A phenylalanine on a helix of large ribosomal subunit protein uL29 from Planctomycetota lies at the centre of this binding site, among other nonpolar residues and the long, basic side chains of arginine and lysine. All structures and binding changes described here are computed, not measured.

Target sequence: MTSLTELHEMSDEQLDATAKEAAETLFRLRFQSQSERLNTPSEIRKNRRLIARVKTIQTQRERAAQNA

Starting minibinder, 94 residues: SDEFSDDEKDEIAEAIAEIFNNNFGIPLPKALKFMKKAVKKSPKFAKKAAKLAKKAPKLPPGEALQEAIKIAIDFVLDNPELIDEFLKTFFPLP

Folding the sequences together gives this model.
Amino acid sequence: MTSLTELHEMSDEQLDATAKEAAETLFRLRFQSQSERLNTPSEIRKNRRLIARVKTIQTQRERAAQNA
Amino acid sequence: SDEFSDDEKDEIAEAIAEIFNNNFGIPLPKALKFMKKAVKKSPKFAKKAAKLAKKAPKLPPGEALQEAIKIAIDFVLDNPELIDEFLKTFFPLP
């Protein structure tokens, strides 16, 4: 899993790409599974968490830009 | 300005929700709830969704679904306050 430190070092464009790729991965995992046993819940949780972390960093950057 | 009437927005939302229901197994009420919100909140999403709704009957079902996925991802990333609802609608945890 990409660490929080690595995410903070990313540009806004890299963060957008990371979140988009994670969302695309979630759809792919669902396509590959017609049953709950094919996809591991850990891969779903990993990608959901990655998207949430990117959102948190982007919000922090928006607040910093407004207050600078 | 409003490019679509309320009835047109509902038709657009239904068309996209049906693509997800028929090709991705999302329960229609859940898909419709999310798509109605997306069409109302984002004129950009509504415009792309309307174009897809017109094309979808002529597209292979898998292609229509991929287009629907792309515009849904773009919408949720542009509207990050809706990420949790997006995840619950499309990727619920047991």

That central residue is the target's Phe27. The binder approaches it from helices 1, 4 and 5 and the loop after helix 5, and also reaches target Ala19, Lys20, Arg48 and Lys55. Every substitution is in the binder, and each variant is built on, and compared with, the best design so far.

Phe91 to Glu changes a loop residue that rests against target Leu26, Phe27 and Arg30 and forms a backbone hydrogen bond with target Arg48. Predicted affinity falls sharply. The variant has no reliable bound pose, probably because a small, charged side chain cannot replace a ring against this largely nonpolar patch.

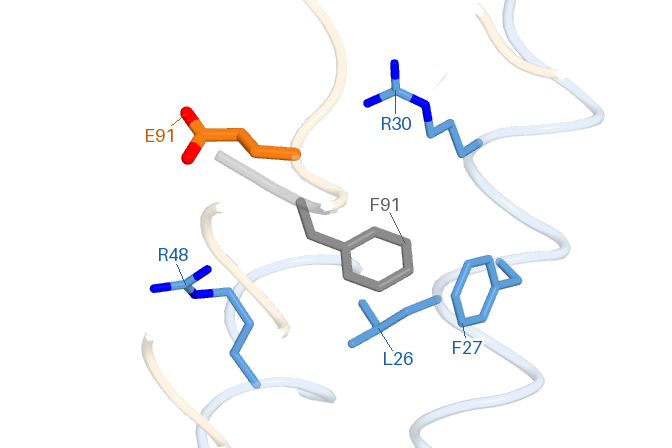
Phe91 to Glu is overlaid on the earlier pose, with the old side chain gray, the new one orange, and target Leu26, Phe27, Arg30 and Arg48 blue. The close-ups each come from a single predicted structure, whose polar contacts are dashed; only those that persist from model to model count as bonds in the text.

Ile69 to Leu alters a helix 4 residue lying against the target's Phe27 and Phe31. The variant ranks far lower, and its placement on the target is uncertain. Both side chains are nonpolar and equal in size, so the position of the branch likely matters.

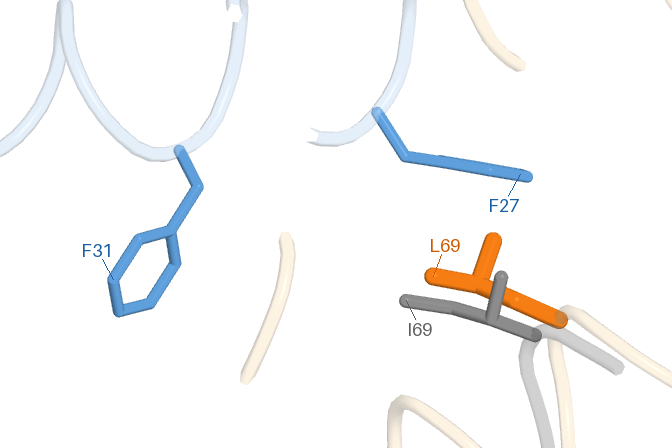
Ile69 to Leu is shown with target Phe27 and Phe31.

Ile26 to Tyr replaces a loop residue that grazes target Arg30. Predicted binding is essentially unchanged, and the starting design stays. Tyrosine lies more fully against the arginine, but the added contact apparently brings little net benefit.

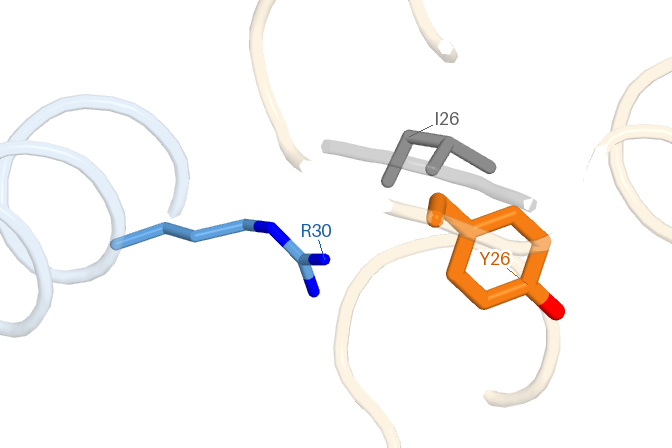
Ile26 to Tyr is shown beside target Arg30.

Ala72 to Leu enlarges a helix 4 residue with no persistent target contact. The substitution is favored by the calculation and is carried forward. Leucine only brushes target Phe27, so the gain may come from filling space at the edge of the ring or from firmer packing within the binder.

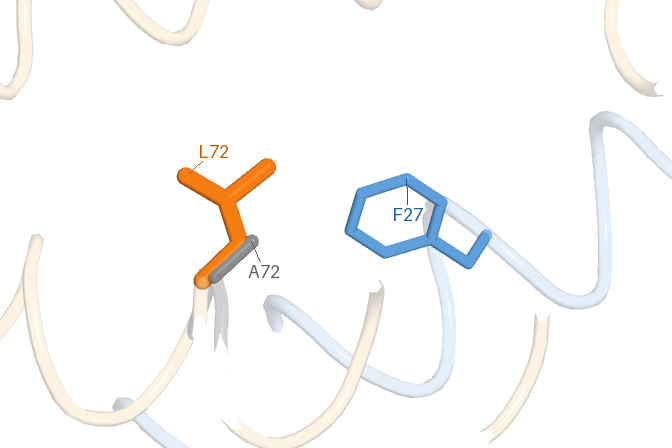
Ala72 to Leu appears next to target Phe27.

Ile73 to Leu, also in helix 4, changes a side chain that spans target Lys20, Ala23, Glu24 and Phe27. Predicted binding is weaker, and isoleucine is retained. No dependable pose emerges, which suggests that isoleucine, branched close to the backbone, fits this stretch of target helix better than its isomer.

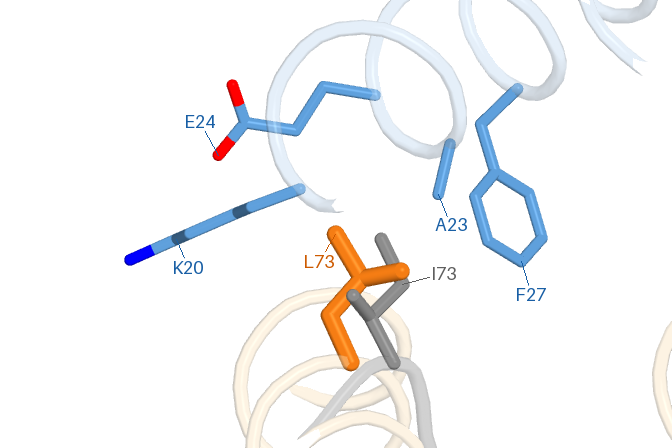
Ile73 to Leu is drawn with target Lys20, Ala23, Glu24 and Phe27.

Lys88 to Glu reverses the charge of a helix 5 residue in marginal contact with target Arg48. Predicted affinity rises, making this the best design so far. The contact remains slight, but charges act at a distance, and replacing repulsion from the arginine with attraction is a plausible cause.

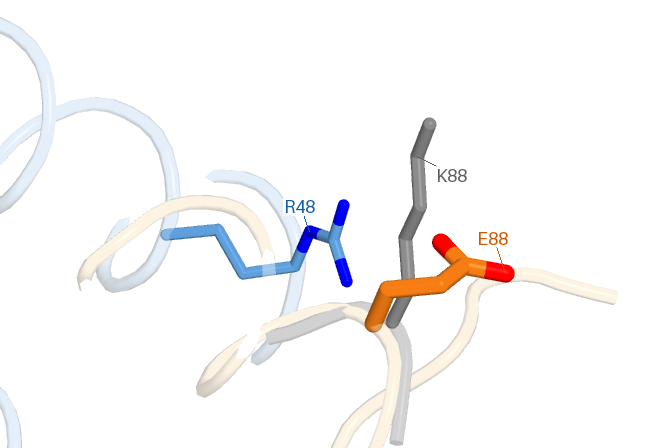
Lys88 to Glu is shown near target Arg48.

Phe91 to Gln puts a neutral amide in place of the loop ring that meets target Leu26, Phe27 and Arg30. The variant is far inferior by the score and cannot be placed with confidence. Because glutamine is uncharged, the earlier result with glutamate probably reflects loss of the nonpolar ring more than charge alone.

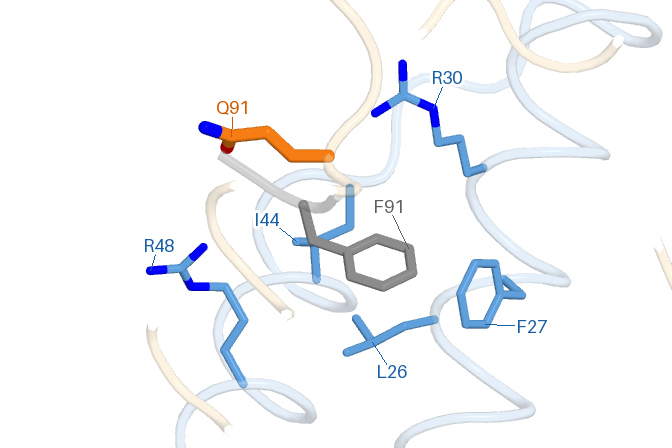
Phe91 to Gln is overlaid on the earlier pose, with target Leu26, Phe27, Arg30, Ile44 and Arg48.

Asp7 to Glu lengthens a helix 1 side chain that has no lasting contact with the target. The ranking hardly moves, and aspartate stays. Glutamate likewise remains out of contact and keeps the same charge, which would account for the neutral result.

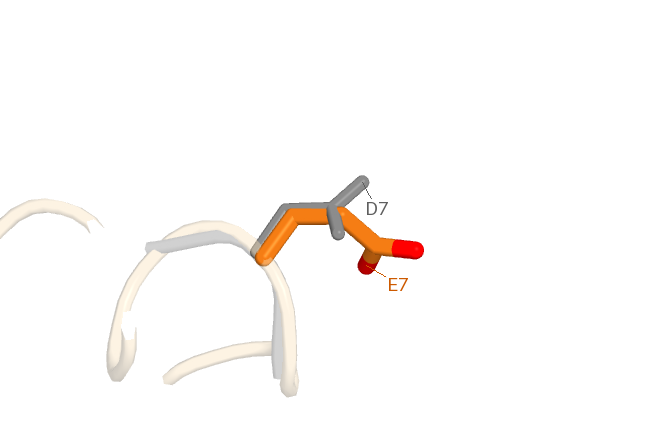
Asp7 to Glu is shown with no target residue near enough to draw.

Leu87 to Tyr changes a helix 5 residue that lies against target Arg48 and shares a backbone hydrogen bond with it. Predicted affinity holds about level, so leucine is kept. Tyrosine contacts target Leu26 and Arg48 without that bond, and binder Leu77 gains a backbone hydrogen bond with target Lys55. Meanwhile, binder Phe20 loses its packing against target Phe27, as does binder Ile83 against target Ile51 and Lys55. These gains and losses may cancel.

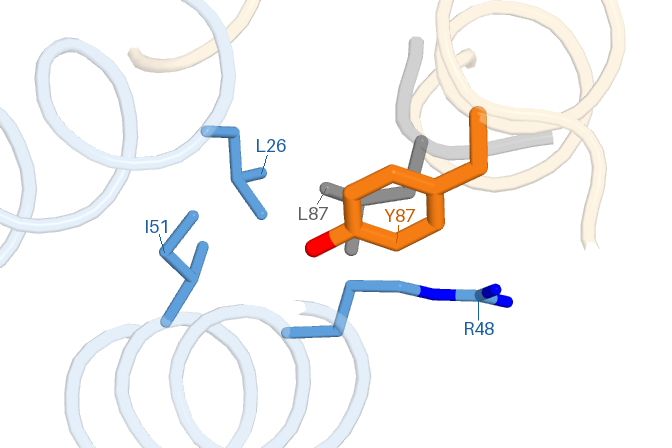
Leu87 to Tyr appears with target Leu26, Arg48 and Ile51.

Phe24 to Leu alters a helix 1 residue that contacts target Phe27, Arg30 and Phe31, with backbone hydrogen bonds to target Arg30 and Gln34. Predicted binding is much stronger, and the substitution joins Leu72 and Glu88 in the best design so far. Leucine keeps these interactions except the bond to Gln34, and binder Phe90 now settles against target Phe27. A smaller nonpolar side chain may let the surrounding rings fit together more closely.

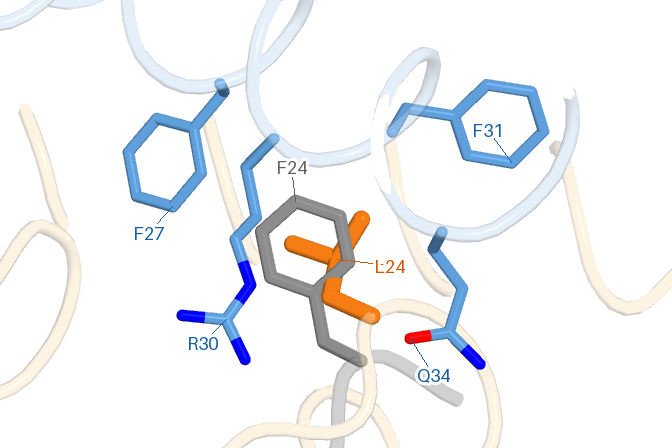
Phe24 to Leu is shown among target Phe27, Arg30, Phe31 and Gln34.

Ile69 to Leu is now made in this updated design, where the helix 4 isoleucine rests on target Phe27. It is strongly disfavored by the calculation. Leucine still meets Phe27, and binder Phe91 gains packing against target Arg48, so the contacts do not explain the loss. The agreement between the two backgrounds suggests a preference for isoleucine's shape.

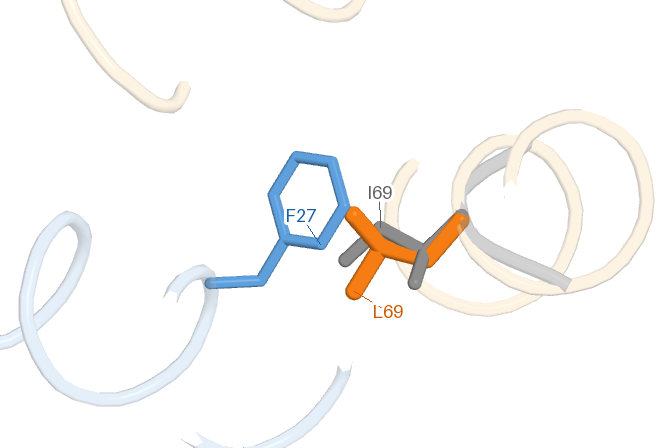
Ile69 to Leu is drawn beside target Phe27.

Leu24 to Ser shortens the helix 1 side chain that covers target Phe27, Arg30 and Phe31. Predicted affinity falls steeply, and leucine remains. Serine retains only the Phe31 contact and loses the backbone hydrogen bond with Arg30, although binder Ile26 now also reaches Phe31. This position seems to need nonpolar bulk, of which serine offers too little and phenylalanine perhaps too much.

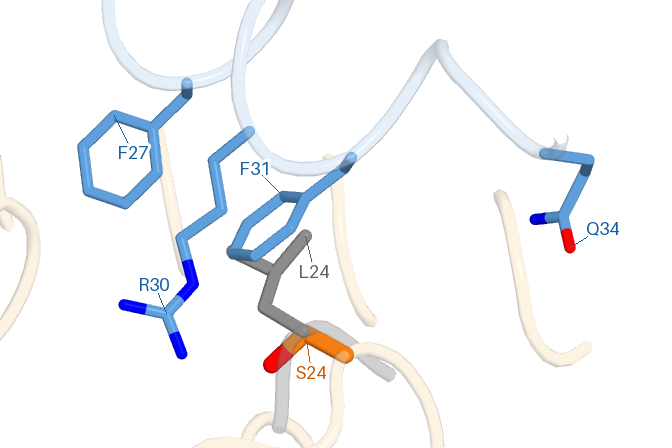
Leu24 to Ser is shown with target Phe27, Arg30, Phe31 and Gln34.

Pro80 to Asp places an acid in helix 5, where proline lightly touches target Lys55. The variant ranks about equally and is not adopted. Aspartate lies against the lysine and forms a salt bridge, while binder Leu87 loses its backbone hydrogen bond with target Arg48. That loss, or the cost of stripping water from the charges, may offset the new pairing.

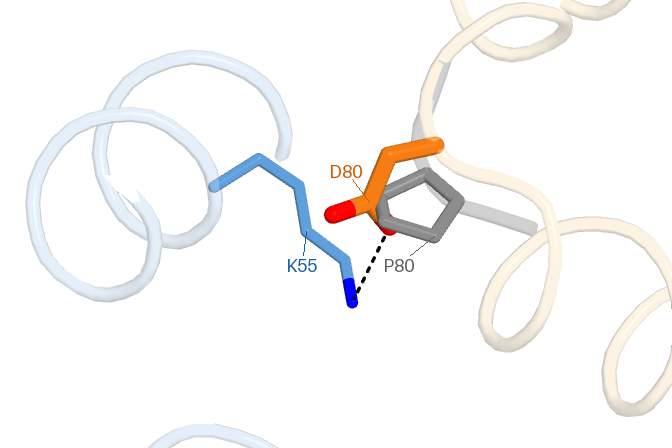
Pro80 to Asp appears beside target Lys55.

Gly25 to Lys adds a side chain to a loop residue that makes a backbone hydrogen bond with target Arg30. The calculation shows no clear preference, and glycine stays. Lysine preserves the bond and reaches target Gln34, but a contact from so flexible a side chain probably contributes little.

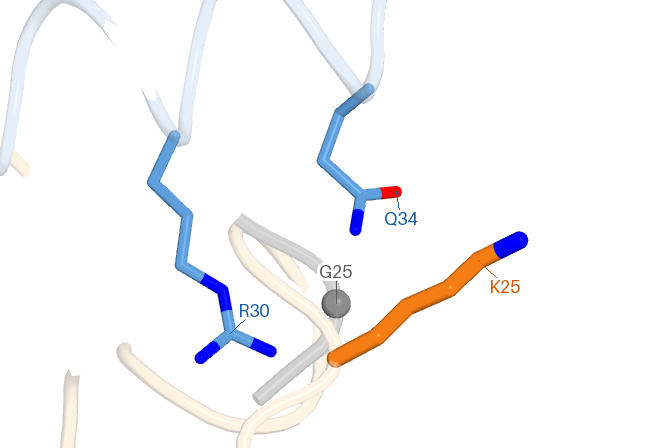
Gly25 to Lys is drawn with target Arg30 and Gln34.

Glu81 to Asp shortens a helix 5 acid that skims target Lys55. Predicted binding is about the same, leaving the best design so far unchanged. Aspartate keeps both the charge and the glancing contact, so side-chain length appears unimportant here.

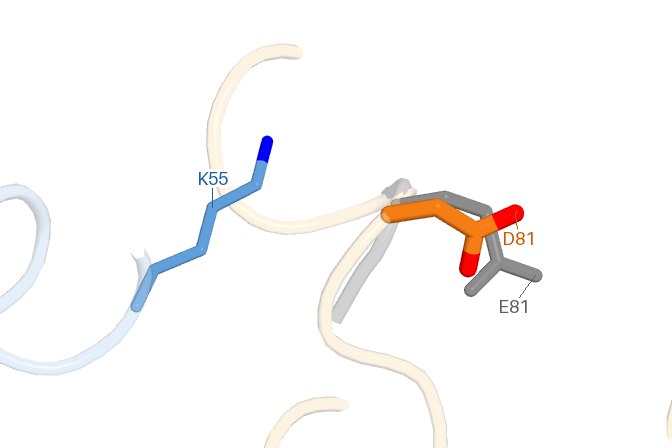
Glu81 to Asp is shown near target Lys55.

Leu87 to Glu introduces an acid in helix 5, where leucine engages target Arg48 through packing and a backbone hydrogen bond. The variant ranks much lower and yields no trustworthy pose. Although glutamate could in principle pair with arginine, the tolerance of leucine and tyrosine suggests that this position needs a broad nonpolar surface.

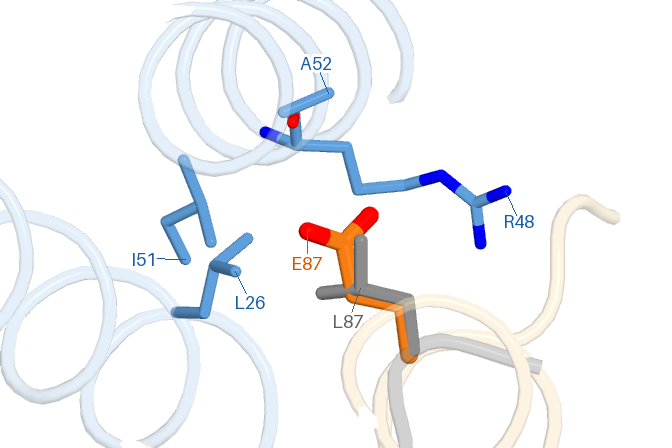
Leu87 to Glu is overlaid on the earlier pose, with target Leu26, Arg48, Ile51 and Ala52.

Phe91 to Tyr adds a hydroxyl to the loop ring nestled among target Leu26, Phe27 and Arg30. Predicted binding is far weaker, and the bound arrangement is uncertain. Taken with glutamate and glutamine, this suggests a snug, nonpolar site where a hydroxyl finds either no room or no hydrogen-bond partner.

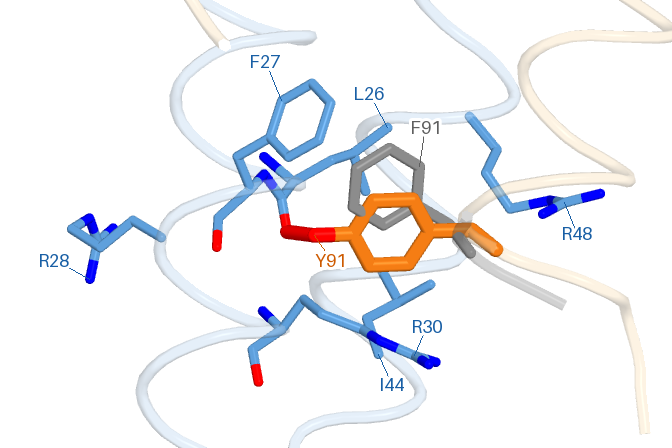
Phe91 to Tyr is shown with target Leu26, Phe27, Arg28, Arg30, Ile44 and Arg48.

The best design overall combines Phe24 to Leu, Ala72 to Leu and Lys88 to Glu. It ranks far higher than the starting design, and its interface is predicted with confidence. In this complex, binder Glu88 forms a salt bridge with target Arg48, whereas binder Leu72 makes no substantial target contact, consistent with a supporting role.

Final sequence: SDEFSDDEKDEIAEAIAEIFNNNLGIPLPKALKFMKKAVKKSPKFAKKAAKLAKKAPKLPPGEALQEAIKILIDFVLDNPELIDEFLETFFPLP

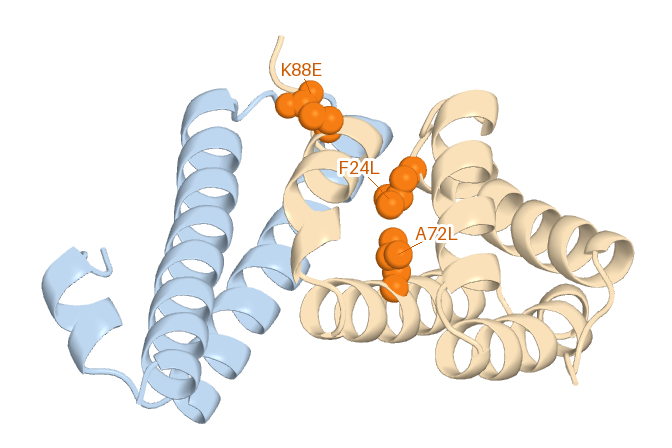
The whole final complex is shown with the target pale blue, the binder pale orange and the side chains that differ from the start as orange spheres.

Against this target, the predictions favor a closely fitted nonpolar surface around Phe27 and its neighbors Leu26, Arg30 and Phe31. On the binder, that means a medium-sized leucine at position 24, phenylalanine at 91, and isoleucine at both 69 and 73, supported by leucine at 72. Backbone hydrogen bonds link binder positions 24, 25 and 90 to target Arg30, and positions 87 and 91 to target Arg48. Near Arg48, the calculation prefers leucine or tyrosine at binder position 87, with the negative charge placed next door at 88.

The predictions argue against polar groups at binder position 91, even tyrosine's hydroxyl, and against a small polar residue at 24, an acid at 87, or leucine in place of isoleucine at 69 or 73. Extra contacts from binder positions 25, 26 and 80 leave predicted affinity about where it was, so the shape of the nonpolar core deserves attention before additions at its rim.